# Designing a minibinder against a bacterial peroxiredoxin family protein

The target was a peroxiredoxin family protein from the Terrabacteria group, or possibly one domain of it. Its site combined helices, strands and loops into a largely hydrophobic surface, rich in phenylalanine and interspersed with charged residues.

Target sequence: MTVQNQATQLNTEDLLARIAELETRVEALEQAPAQDIEDRLAMVVFSGDLDKALAAFIIATGAAAMGLEVSMFFTFWGLSVVRKGRSFEGKNAIQKAFGALLPAGGDTLHLSKMDFFGAGAALMRKIMRENDVTSLDELVALAQDLGVRMVACEMSRELLGIRDDELLDGLELGGVATFIGDASRSKITLFI

The binder was a 64-residue minibinder that met this site with two helices.

Starting sequence: DDERRRIQQEFLLEFLIRHEEFQEYVQEKRAQGENPVGDEEFARLFQAMMDVYYAYQEWLEQNQ

Predicted complex (target, then binder):
Amino acid sequence: MTVQNQATQLNTEDLLARIAELETRVEALEQAPAQDIEDRLAMVVFSGDLDKALAAFIIATGAAAMGLEVSMFFTFWGLSVVRKGRSFEGKNAIQKAFGALLPAGGDTLHLSKMDFFGAGAALMRKIMRENDVTSLDELVALAQDLGVRMVACEMSRELLGIRDDELLDGLELGGVATFIGDASRSKITLFI
Amino acid sequence: DDERRRIQQEFLLEFLIRHEEFQEYVQEKRAQGENPVGDEEFARLFQAMMDVYYAYQEWLEQNQ
């Protein structure tokens, strides 16, 4: 029973303990009494799609204008939403880097499945795109003016090879644990 | 009812659990001076997180 390397055992036990602690905190969120909940909205932005990015910022700015504290956590594909000079045309650098995280042979299939629902909407996206890109830029600026807390996932930024200076000014860098702290006190939580 | 909102919350909570598991693994390997990209556990944890996201997207499309 003690054949495990103590350093390896401690690191593995540390990881499992952290996961168990997070699961307990998440379960407590499900059962938290209303009086521990603040006038806050927290959202995870995982999608890099333009229509979902617009929805995220419309909701965030609307909530902030109504007086809620708002937190947004951008991770993986969602980081493309908060890049300087971002583009929603074709496969962007983040989609390519994301595919490189998958095992060989699996990434091609996943990328195909990701794109197949978008093919039928490509014409509609083209029609809306010019106005929507301008609108997203305006909504992001408004969100920053309204004090929306925007957190970029440090782990996913590093994995995707995105430098700090490639992201919009005013973003915080943090991990998912930071976001869970905000979410645990929030009346509203969204997954984009 | 609130059933739709509850299901969305369950997907988010599951996603956050898988994201934290993946993040802790990556951080642990980097603290050991190792590159986690490409190993089997990295792929497994990353895929588990992605499976939750894809299941959520499928649920959204079926429940418009």

All structures and changes in binding described here were computed, and none was checked by experiment. Each round modified the working design, the best one found up to that point. Target residues are labelled as such, and all others belong to the binder.

Round 1. Carrying L12A and E14L, the binder was predicted to bind better than the starting design. In helix 1, A12 kept leucine's contact with target F191 but lost target V44, while L14 reached target L22 from a position where glutamate had lacked a stable partner. The binder also shifted, bringing F15 against target V44. Either the new hydrophobic contact or the room left by alanine may have helped, and both substitutions were kept.

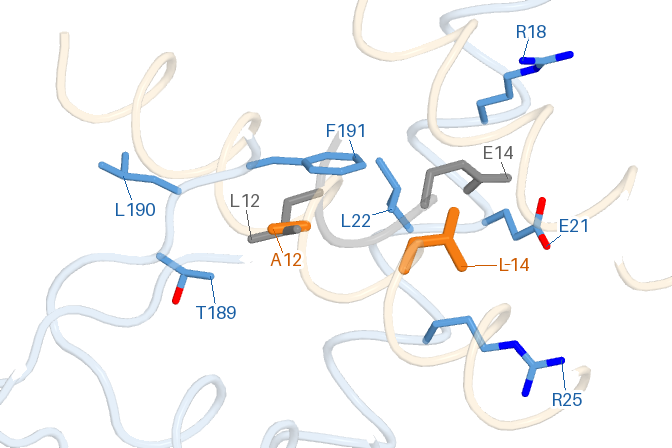
L12A and E14L near target L22 and F191, with old side chains gray, new ones orange and target residues blue. Only one of the repeated predictions is pictured each time, with dashes for its possible hydrogen bonds; a bond that most other predictions lack is treated as absent in the text.

Round 2. In the model, L16I appeared to weaken binding. L16, in helix 1, lay against target V44, V176, F179 and I180, and isoleucine lost target V176. Branching closer to the backbone probably suited this hydrophobic patch less well, and leucine stayed.

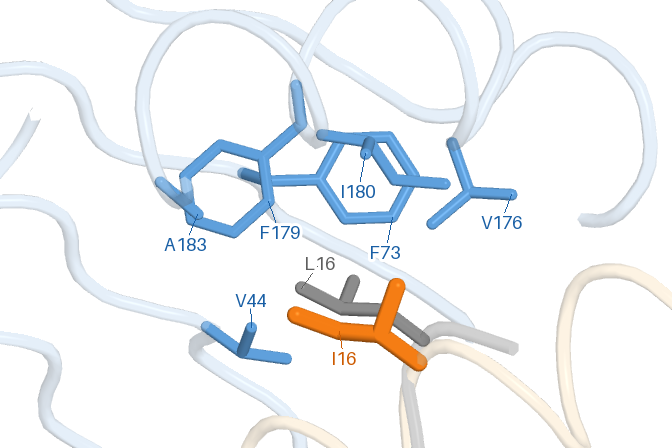
L16I with target V44, V176, F179 and I180.

Round 3. With Y54E and Y56S, predicted binding was about level with that of the working design. In helix 2, neither residue at position 54 held a lasting contact, and serine at 56 still touched target F191. With other contacts both gained and lost, neither ring seemed essential. The pair was not adopted.

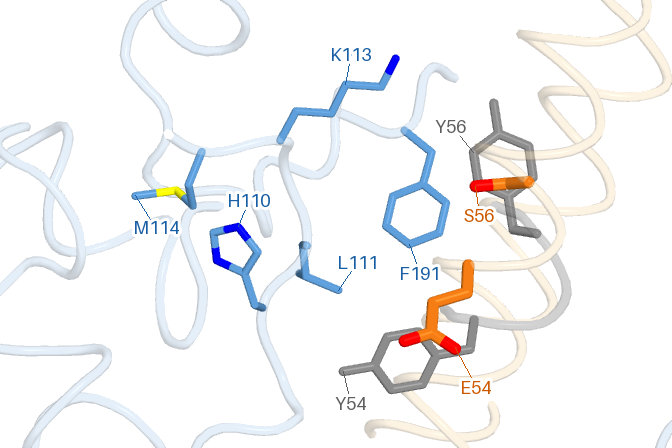
Y54E and Y56S with target H110, M114 and F191.

Round 4. With Q23D, computed binding went up sharply. The aspartate, in helix 1, kept glutamine's contact with target M155 and added target V176, while Q27 replaced F22 against target M155. A shorter side chain may have fitted more comfortably, although the contacts did not explain so large a gain. Q23D joined the working design.

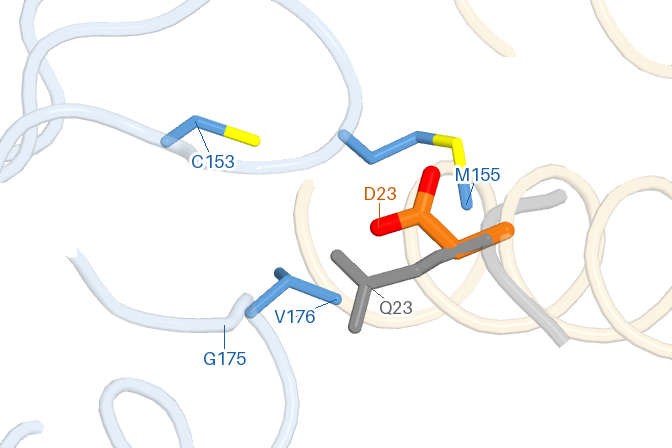
Q23D with target C153, M155 and V176.

Round 5. The variant with F22L and Q62T was classed as reducing predicted affinity. At position 22 in helix 1, leucine still met target F76 but traded target L159 for target M155, which Q27 no longer touched. Position 62 in helix 2 had no regular partner either way, so loss of the aromatic ring was the likelier cause. Both were discarded.

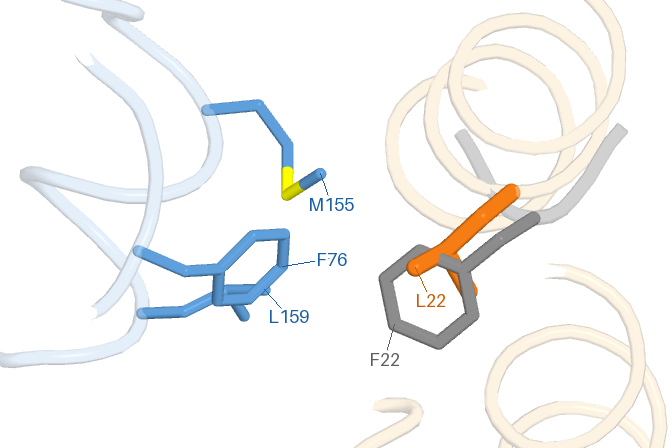
F22L with target F76, M155 and L159.

Round 6. Given E10D and R30E, affinity was expected to stay about the same. Along helix 1, the acid at position 10 moved from near target E23 to near target E30, and position 30 exchanged a salt bridge with target E158 for a like-charge pairing. These charges apparently mattered little, and the working design stood.

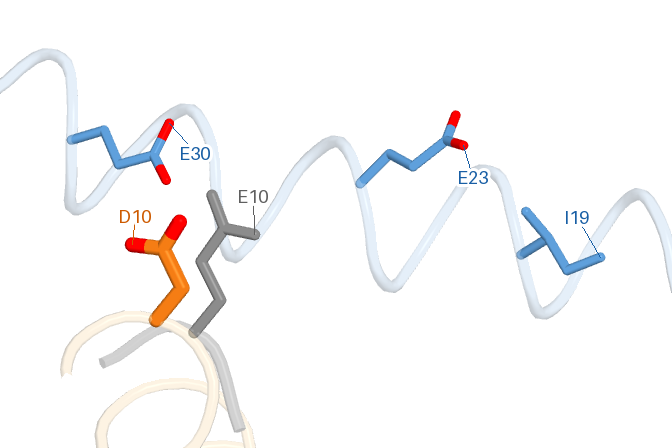
E10D with target E23 and E30.

Round 7. Carrying F11L and D51M, the binder was predicted to bind far worse than the working design. F11 in helix 1 had spanned target I19 and F191, whereas leucine reached only the former. In helix 2, methionine merely grazed target L10, where aspartate had made no lasting contact. The lost aromatic packing was the more plausible cause, and neither was kept.

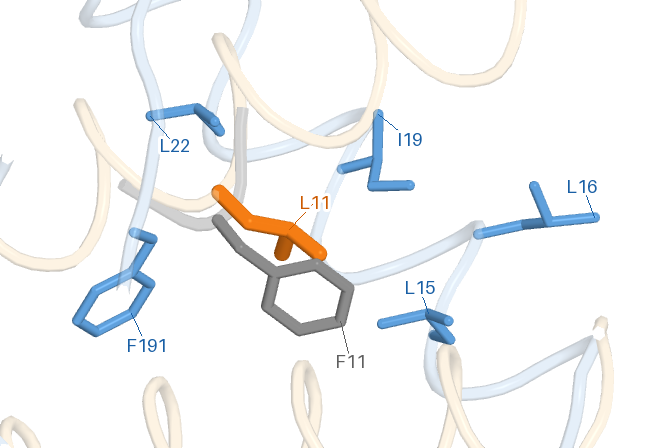
F11L with target I19 and F191.

Round 8. In the model, D23M and M50I appeared to leave the binder much worse at binding. Methionine spread across target F76, M155, S156 and L159 but lost target V176. Position 50 in helix 2 switched from target F46 to target F98, and Y56 lost its hydrogen bond to the backbone of target F191. Either substitution could have been responsible, and both were dropped.

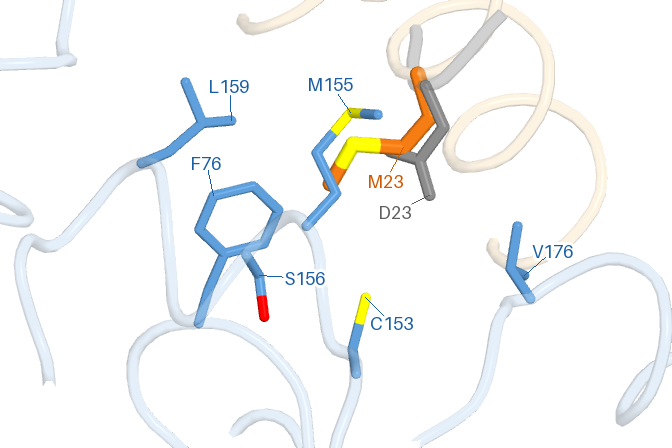
D23M with target F76, M155, L159 and V176.

Round 9. With F15L alone, predicted binding was severely impaired relative to the working design. From helix 1, the phenylalanine had touched target V44, F46, T75 and F191, while leucine retained only the two aromatic partners. The broad ring probably filled a space that leucine could not, and F15 remained.

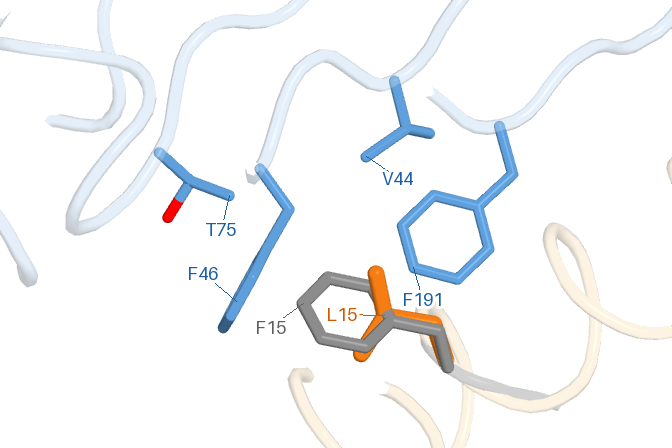
F15L with target V44, F46, T75 and F191.

Round 10. With E34I, computed binding essentially stayed put. This position lay in the binder's loop, where neither side chain engaged the target consistently, so the added hydrophobic surface presumably had nothing to pack against. It was not retained.

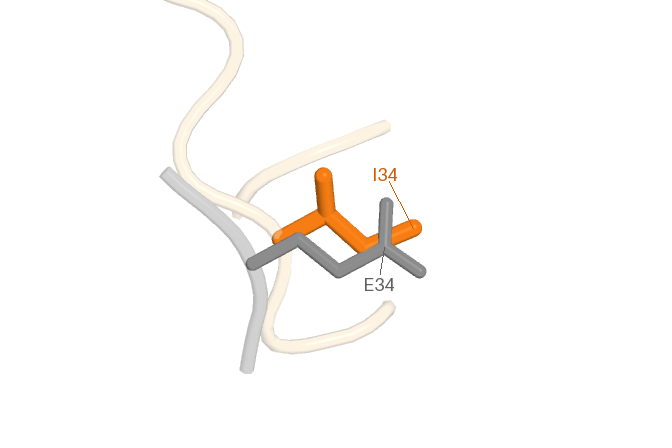
E34I, with no target residue near enough to be drawn.

Round 11. The combination of Q8D and Q9K was classed as enhancing predicted affinity. In helix 1, D8 settled against target L190, which glutamine had only brushed. K9 kept the contact with target T189, added a backbone-to-backbone hydrogen bond to it, and hydrogen-bonded to the backbone of target S184 and S186. R5 also reached target I188. These gains may have outweighed the loss of the hydrogen bond from Y56 to target F191, and both substitutions were carried forward.

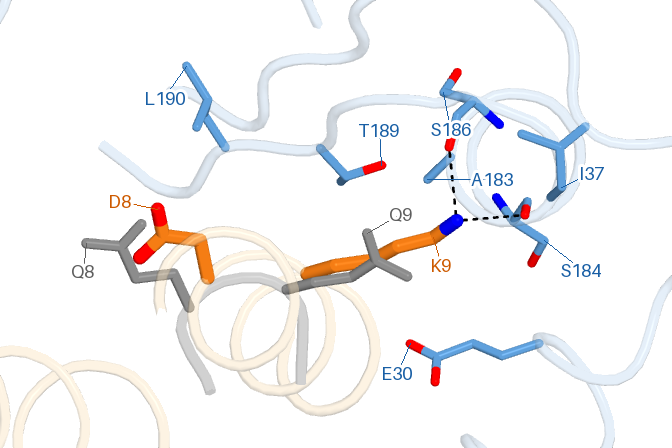
Q8D and Q9K with target S184, S186, T189 and L190.

Round 12. Given D23V and Y53F, affinity was expected to decrease. Valine touched target M155, as aspartate had, and also target V176. In helix 2, F53 still lay against target F46 and F191 but lacked the hydroxyl that had hydrogen-bonded to target K52. Losing either polar group could have been costly, and the pair was set aside.

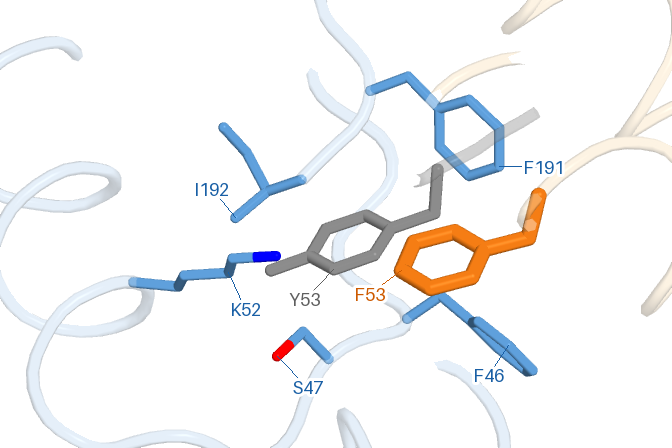
Y53F with target F46, K52 and F191.

Round 13. Carrying E24Q and K29M, the binder was predicted to bind much like the working design. Neither helix 1 position had a persistent target partner before or after, which probably explained why their charges were dispensable. Neither substitution was adopted.

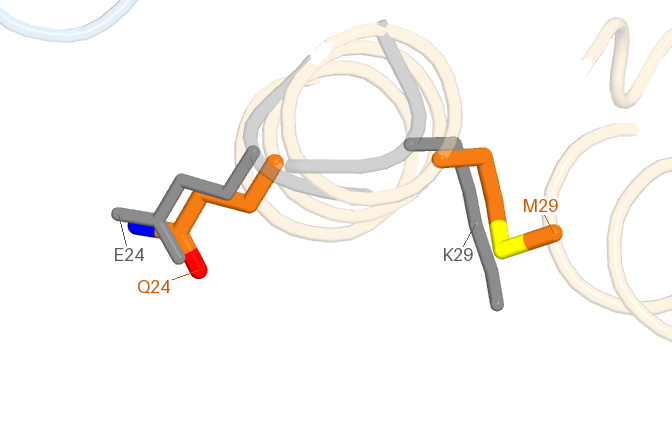
E24Q and K29M, with no target residue close enough to show.

Round 14. In the model, E10R appeared to leave binding no better or worse. Arginine in helix 1 turned a like-charge pairing with target E30 into a salt bridge. Such bridges often yield little when water competes for the charges, which may have applied here. E10 stayed.

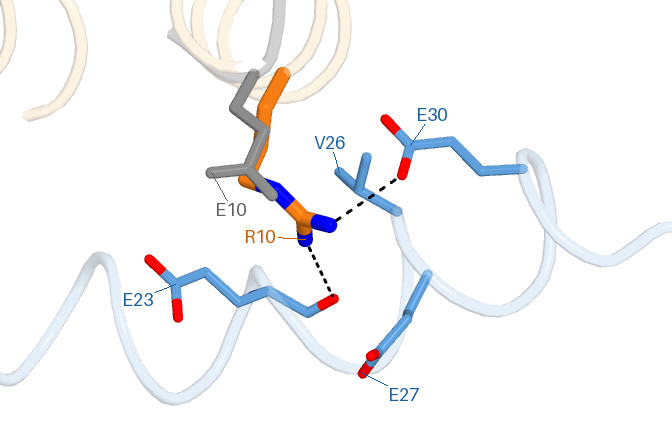
E10R with target E23, E27 and E30.

Round 15. With F15M and F22L, predicted binding was impaired relative to the working design. Methionine at 15 lost target V44 and T75, just as leucine had, while leucine at 22 lost target L159 and scarcely reached target F76. The result again suggested a need for rings along helix 1, and both were rejected.

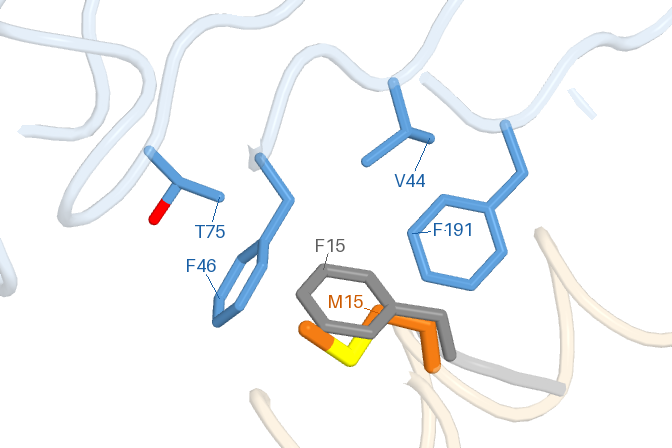
F15M with target V44, F46, T75 and F191.

Round 16. With F11M and A12L, computed binding went down steeply. Position 11 left target F191 for target L15, and leucine at 12 regained target V44. Nearby, R5 and D8 lost their packing, and K9 lost its backbone hydrogen bond to target T189. The missing ring, the added bulk or both may have displaced this end of helix 1. Neither was kept.

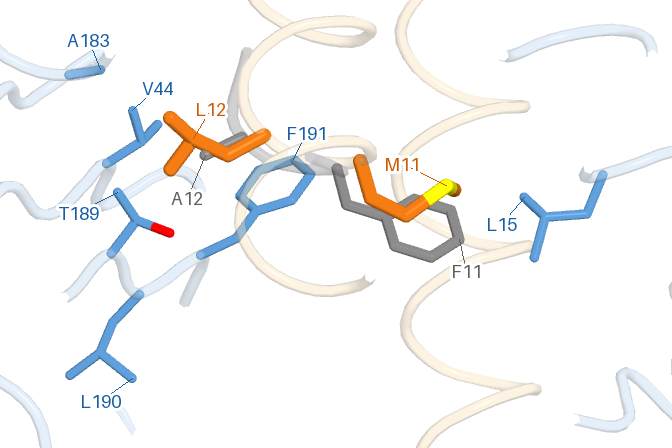
F11M and A12L with target L15, V44 and F191.

The best design overall came from round 11 and carried Q8D, Q9K, L12A, E14L and Q23D. It was predicted to bind far better than the starting design, and its interface was modelled with confidence.

Final sequence: DDERRRIDKEFALLFLIRHEEFDEYVQEKRAQGENPVGDEEFARLFQAMMDVYYAYQEWLEQNQ

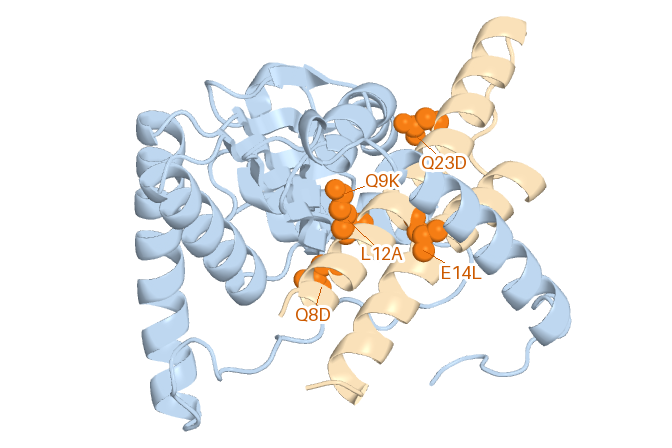
The final complex, with the target pale blue, the binder pale orange and side chains that differ from the start as orange spheres.

For this target, the predictions favored a hydrophobic face on helix 1 with closely fitted side chains. The clearest cases were phenylalanine at 15, against target V44, F46, T75 and F191, and leucine at 16, against the patch around target V176 and F179. Paired substitutions also supported phenylalanine at 11 and 22, and alanine at 12 together with leucine at 14.

Around that core, the predictions favored a short aspartate at 23, aspartate at 8 together with lysine at 9, and, less certainly, methionine at 50 and tyrosine at 53. Changing charges at 10, 24, 29, 30 and 34 offered little. The changes to avoid were replacing the rings at 11, 15 and 22 with aliphatic side chains, placing isoleucine at 16 and, probably, making position 23 hydrophobic.